Researcher: The target is a bacterial DNA polymerase beta domain protein region.

Target sequence: MLHEKLLGSVKILSVDYDALINKLKEISFFIKEKNSKVIKIMLFGSFARGDYTPESDVDIMIIVKNSEKPFLFRADEFLDYFKEVPFDVNIIVYTKDEIEKMEKDNNIFIKEVLSYAVELG

Starting minibinder: NPPRRIWVEVLFSLPSGNKVMVLREFDASASDEEMVAEARRIVRGMVGPGELARAPVRVRRLRRRRAQ

The predicted pose of the binder on its target:
Amino acid sequence: MLHEKLLGSVKILSVDYDALINKLKEISFFIKEKNSKVIKIMLFGSFARGDYTPESDVDIMIIVKNSEKPFLFRADEFLDYFKEVPFDVNIIVYTKDEIEKMEKDNNIFIKEVLSYAVELG
Amino acid sequence: NPPRRIWVEVLFSLPSGNKVMVLREFDASASDEEMVAEARRIVRGMVGPGELARAPVRVRRLRRRRAQ
């Protein structure tokens, strides 16, 4: 995943990409087991595009059947599942209907994300 | 201004798919080639010499000290 070594004032950071992806898939499987409303979990952003650095955030999109929560509060229930991930994790949660509407409306963000996102579960 | 030091990220993309970044201060007048050579020396014991020699490299000069 992420390893840090300090040699005096020099910091060395290394990313084991395969280990990170395997961990994210494991977490995604567990989330879906515990939350029947979850349809799909995807990785997007720099780790999905391949232009990540050791300082990059992990960007996660979760698609759910429905949600009774306001958009800005939906991610809170999923954050703790990622506590062992040694990167900052950003989670965005959409309902299936929201994704379908955004696609129908040619939303630029959703179209771009869906063109390269990596399905984790 | 007199010679000053800047923070620099030197990122190696290894053939294994892994990425290794060296974050350190360099003289602001140092060339990319000098920074890369020093960064290679620093990580030499952590990565195989053949793998390191062929790794694509990216240098990024930071305008201010990174908080870590």

Modeller: All structures and binding outcomes here are computed predictions, and none has been measured.

Researcher: The first round changes binder Lys19 to Glu and Met21 to Glu. What happens?

Modeller: The pair ranks worse than the start. Both positions lie in the binder's second strand, whose backbone they hydrogen-bond to that of target Val15 and Leu13. Lys19 also bonds to the backbone of target Gly50 and Tyr52, while Met21 rests against target Leu13, Pro54 and Glu55. The variant has no reliable predicted placement. Repulsion from target Asp51 and Glu55 is plausible, but the two mutations aren't separated here.

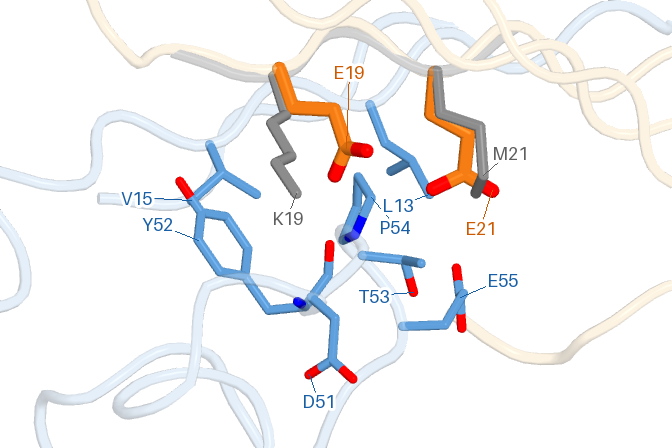
Lys19 to Glu and Met21 to Glu overlaid on the earlier pose, with old side chains gray, new ones orange and target residues, including Leu13, Tyr52 and Glu55, blue. The close-ups each come from a single predicted structure, whose polar contacts are dashed; the discussion ignores those that don't recur across predictions.

Researcher: What about binder Lys19 to Met?

Modeller: It is a poorer predicted binder. Methionine keeps much of lysine's length, but its side chain cannot donate hydrogen bonds. A long nonpolar group may suit the backbone around target Gly50 and Tyr52 badly, though the complex is too uncertain to show that.

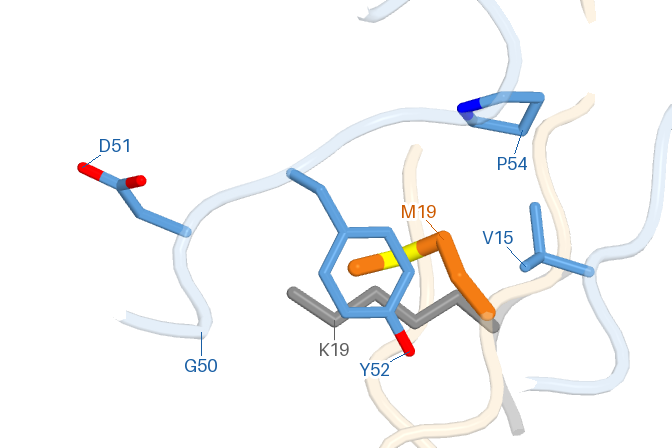
Lys19 to Met, with target Gly50, Asp51 and Tyr52.

Researcher: And binder Lys19 to Glu alone?

Modeller: That ranks lower too, so the starting design remains the parent sequence. No dependable pose emerges. My inference is that a carboxylate sits poorly near target Asp51 and the backbone oxygens of its loop.

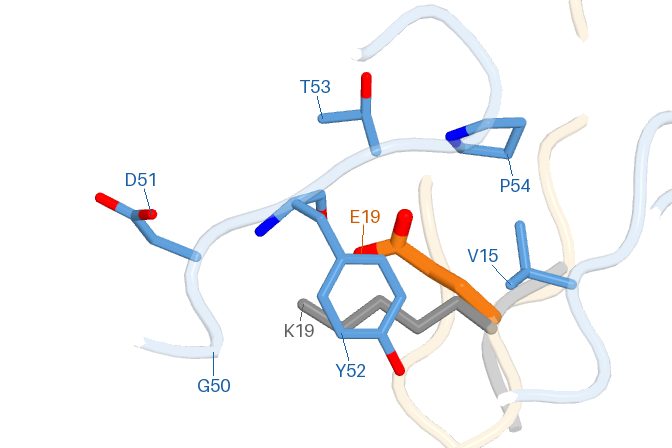
Lys19 to Glu overlaid on the earlier pose, with target Gly50, Asp51 and Tyr52.

Researcher: Near the binder's C-terminus, what does Arg66 to His do?

Modeller: The ranking is essentially unchanged, and arginine stays. From its loop, Arg66 leans on target Glu55, whereas histidine makes no lasting contact with the target. That suggests the contact contributes little in this design.

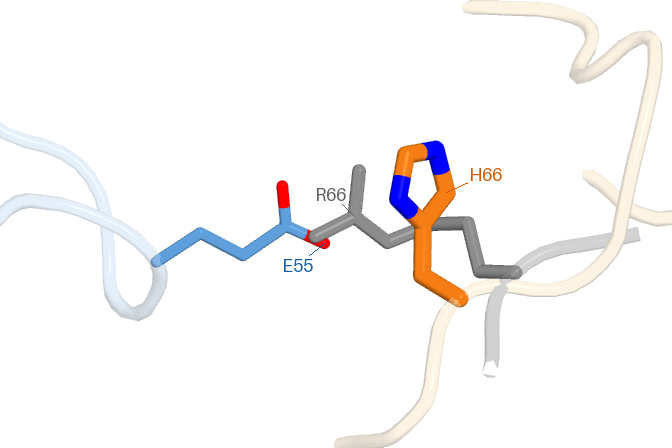
Arg66 to His, with target Glu55.

Researcher: Next is Ile42 to Leu, in the binder's first helix.

Modeller: Predicted binding is far stronger, and this becomes the parent sequence. Isoleucine packs against Val10 and Ile12 on the target's strand, while leucine only grazes them, so the contacts don't explain the gain. Leucine generally favors helices more than beta-branched isoleucine does, and it might help the binder's own fold.

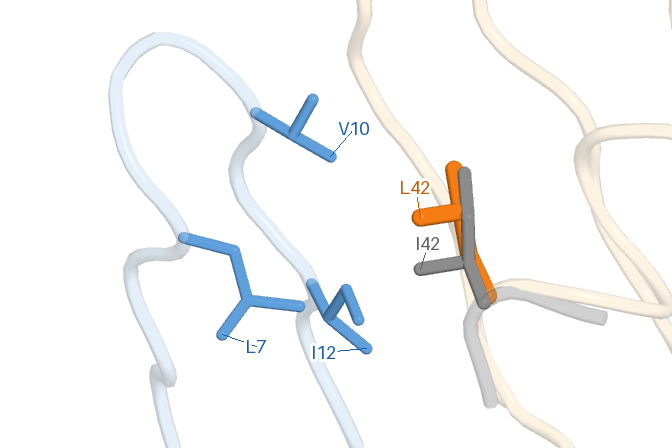
Ile42 to Leu, with target Leu7, Val10 and Ile12.

Researcher: How does Ser13 to Arg fare, in the binder's first strand?

Modeller: The predicted effect is negative, so serine remains. Serine has no consistent target contact, and arginine merely brushes target Gly50. It may bring a large charged group to the interface without finding hydrogen-bond partners for it.

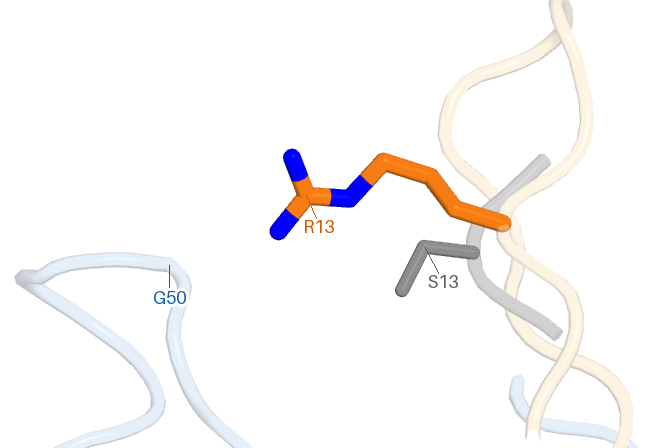
Ser13 to Arg, with target Gly50.

Researcher: What comes of binder Lys19 to Tyr?

Modeller: It ranks far worse than the parent sequence. Lysine lies against target Tyr52 and bonds to that loop's backbone, but with tyrosine the binder can't be placed with confidence. The rigid ring may be too bulky for this spot.

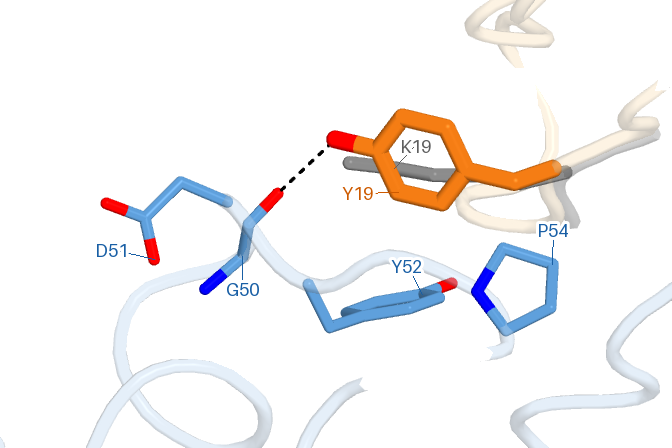
Lys19 to Tyr, with target Gly50, Tyr52 and Pro54.

Researcher: And binder Lys19 to Glu, now with Leu42 present?

Modeller: It is a far poorer predicted binder, again without a trustworthy pose. Glutamate loses with either residue at binder position 42, which fits the idea that the target loop around Asp51 disfavors an acidic neighbor.

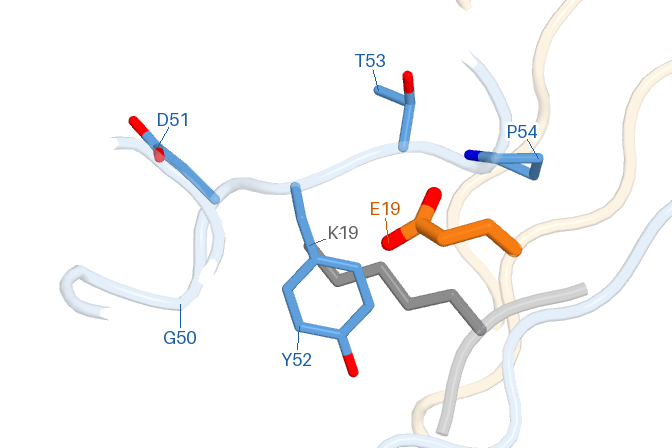
Lys19 to Glu, with target Gly50, Asp51 and Tyr52.

Researcher: Back in the binder's helix, what about Val43 to Tyr?

Modeller: Predicted binding is much weaker, and valine is retained. Valine makes a compact hydrophobic contact with target Ile12. Tyrosine probably overfills that space, although the variant's placement is too uncertain to confirm a clash.

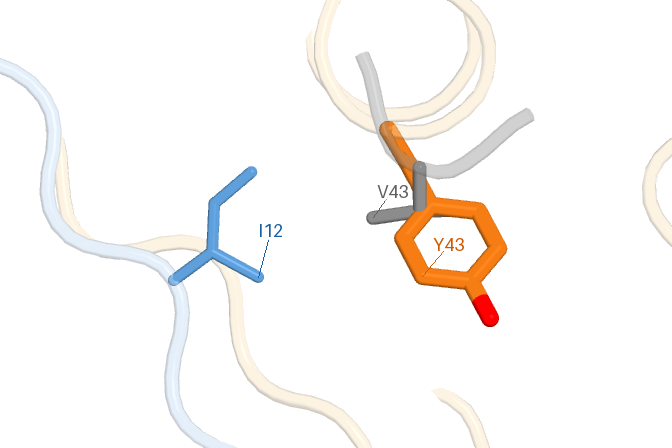
Val43 to Tyr, with target Ile12.

Researcher: This round combines Lys19 to Ala and Arg24 to Lys, both in the binder's second strand.

Modeller: The pair ranks better, and both enter the parent sequence. Ala19 keeps the backbone pairing with target Val15, still touches target Tyr52 and has a backbone hydrogen bond to it, though the bond to target Gly50 is gone. Lys24 rests on target Val10 just as arginine does. Position 19 evidently can do without a positive charge, and a small side chain may fit comfortably there, but neither mutation can be credited alone.

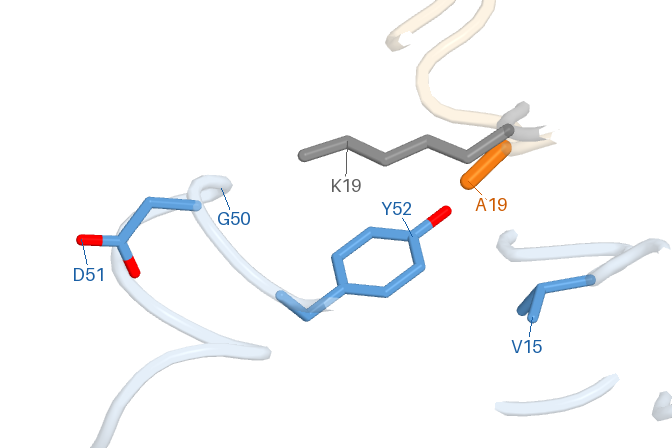
Lys19 to Ala, with target Val15, Gly50 and Tyr52.

Researcher: What does binder Ser13 to Arg do on this parent sequence?

Modeller: This time the predicted effect is positive, and the mutation is kept. Where serine has no stable contact, arginine now hydrogen-bonds to the backbone of target Gly50, Asp51 and Tyr52 and packs against Asp51. Binder Lys19 engages the same loop in the earlier designs, so shortening it plausibly makes room and removes a competing positive charge. A mutation's value can depend on its neighbors.

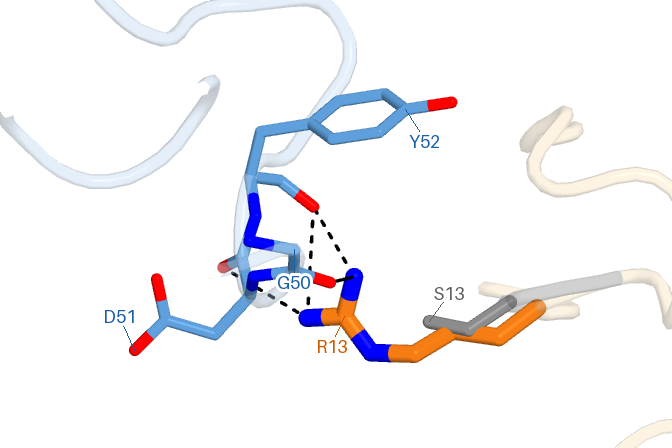
Ser13 to Arg, with target Gly50, Asp51 and Tyr52.

Researcher: How about binder Leu23 to His together with Leu42 to Ile?

Modeller: That ranks far lower, and neither is carried forward. In the second strand, His23 preserves leucine's backbone pairing and packing with target Lys11. Ile42 presses on target Ile12, replacing leucine's light touches on target Leu7, Val10 and Ile12. Meanwhile, binder Val43 loses target Ile12, and binder Met46 loses target Lys5. The helix may sit less well, consistent with the earlier gain from Leu42, but the more polar histidine could also contribute.

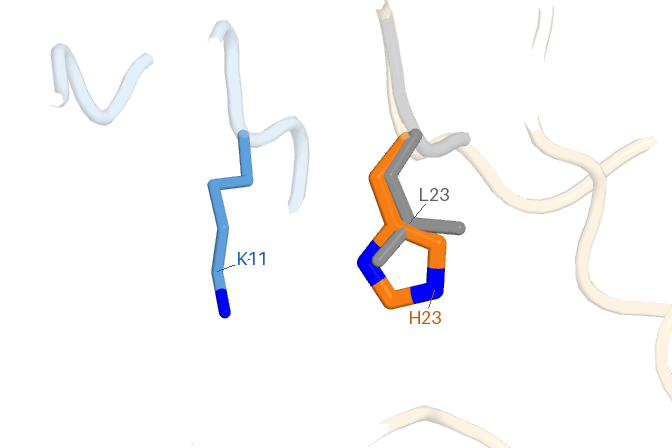
Leu23 to His, with target Lys11.

Researcher: And binder Leu23 to Phe with Pro56 to Arg?

Modeller: This is a better predicted binder and becomes the parent sequence. Phe23 keeps the backbone bond and packing with target Lys11, perhaps offering its long side chain a broader surface. Position 56, in the binder's third strand, has no persistent target contact either way, though removing proline could steady that strand. Binder Arg13 gives up its bond to target Gly50, and binder Met46 its contact with target Lys5. The contacts therefore don't account for the gain, and either mutation could be responsible.

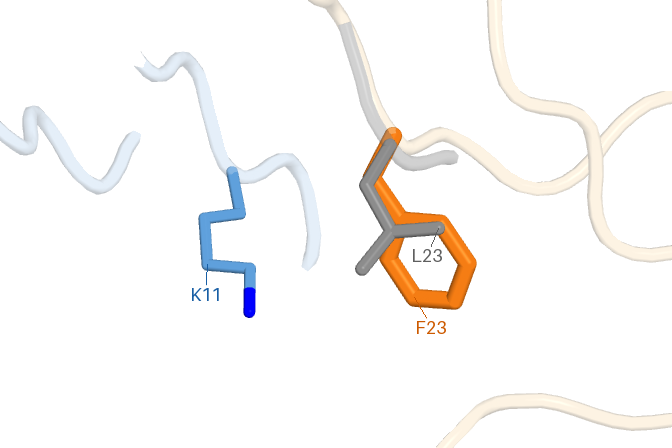
Leu23 to Phe, with target Lys11.

Researcher: What follows from binder Ala19 to Lys plus Met21 to Ile?

Modeller: Predicted binding is far weaker, so both are dropped. In the parent sequence, these residues pair with the backbone of target Val15 and Leu13 and lie against target Tyr52, Pro54 and Glu55. The variant has no convincing placement. Lysine might now crowd binder Arg13, and branched isoleucine might lack methionine's reach, but the effects can't be told apart.

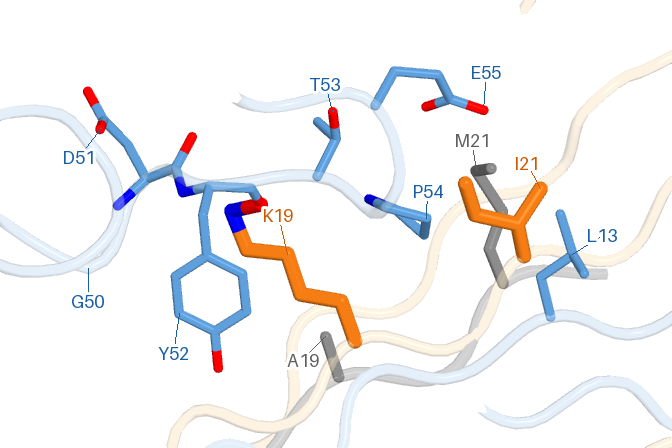
Ala19 to Lys and Met21 to Ile, with target Leu13, Tyr52, Pro54 and Glu55.

Researcher: What about Val22 to Met, in the same binder strand?

Modeller: It ranks about the same, and valine stays. Valine only skims target Val10, Lys11 and Ile12, while the longer methionine settles against Val10 and Ile12. The added hydrophobic contact brings no clear predicted benefit.

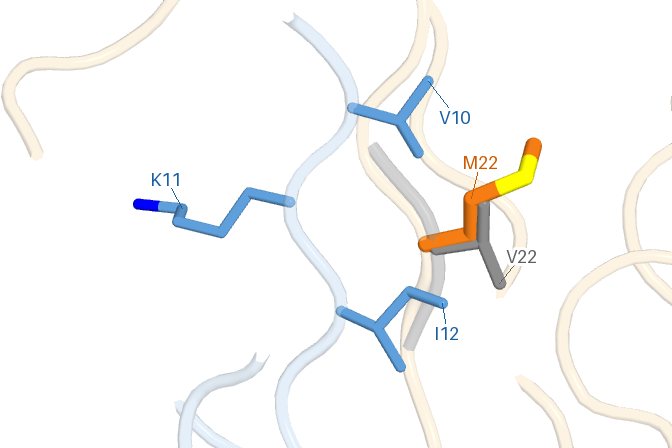
Val22 to Met, with target Val10, Lys11 and Ile12.

Researcher: Next come binder Asn18 to Thr and Met21 to Glu.

Modeller: The predicted effect is strongly negative, and the parent sequence stands. Asn18, early in the second strand, touches target Val15 and hydrogen-bonds to the backbone of target Tyr17, while Met21 lies on target Pro54 and Glu55. The new contacts can't be read reliably. Glutamate could be repelled by target Glu55, and threonine might lose asparagine's bond, so either or both may matter.

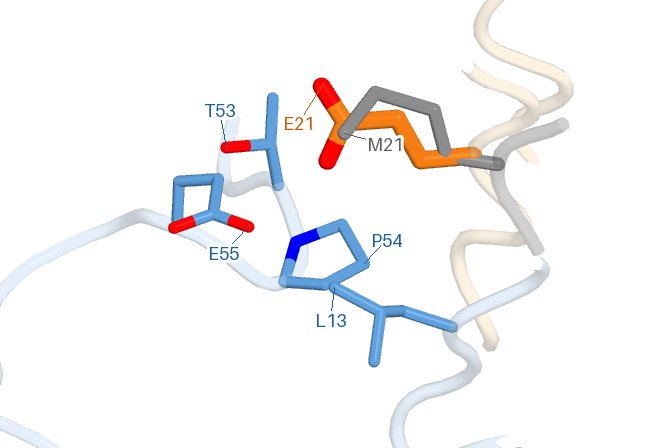
Met21 to Glu, with target Leu13, Pro54 and Glu55.

Researcher: And binder Lys24 to Gln?

Modeller: The predicted effect is neutral, so lysine is kept. Glutamine rests on target Val10 as lysine does, and binder Val22 gains packing against target Ile12. Arginine, lysine and glutamine all make the Val10 contact, suggesting that it relies on their hydrocarbon stems more than on charge.

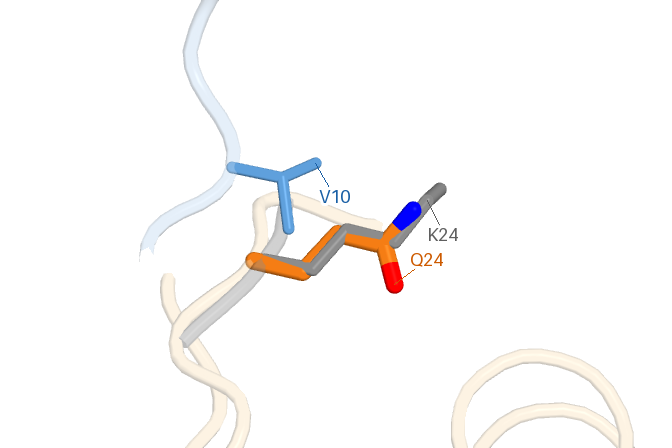
Lys24 to Gln, with target Val10.

Researcher: Which design is best overall?

Modeller: The one carrying Ser13 to Arg, Lys19 to Ala, Leu23 to Phe, Arg24 to Lys, Ile42 to Leu and Pro56 to Arg. It ranks far higher than the start, and its interface is predicted with confidence.

Final sequence: NPPRRIWVEVLFRLPSGNAVMVFKEFDASASDEEMVAEARRLVRGMVGPGELARARVRVRRLRRRRAQ

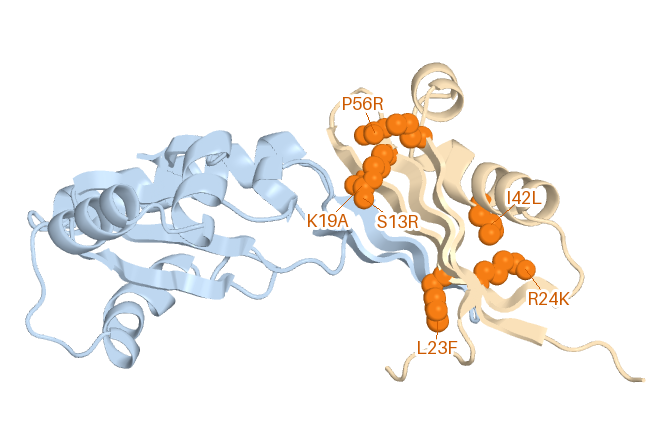
The whole final complex, with the target pale blue, the binder pale orange and side chains that differ from the start as orange spheres.

Researcher: So what does this target want from a binder?

Modeller: The predictions favor a strand laid alongside the target's own, with binder positions 19, 21 and 23 pairing through the backbone with target Val15, Leu13 and Lys11. The best design has small alanine at 19, flexible nonpolar methionine at 21 and aromatic phenylalanine at 23, though the evidence for each comes from paired mutations. Flanking them, binder Asn18 bonds to target Tyr17, and a long side chain at 24 covers target Val10.

Arginine at binder position 13 is favored for bonding to the backbone of target Asp51 and Tyr52, but only once Ala19 and Lys24 are in place. In the binder's helix, the predictions prefer leucine at 42 and compact valine at 43, which joins Met46 against target Ile12. Binder Arg66 ends up in a salt bridge with target Glu55, although replacing it early on makes little difference.

The predictions argue against glutamate, methionine or tyrosine at binder position 19, and against tyrosine at 43. They also disfavor the combinations that replace Met21 with glutamate or isoleucine, or that pair His23 with Ile42.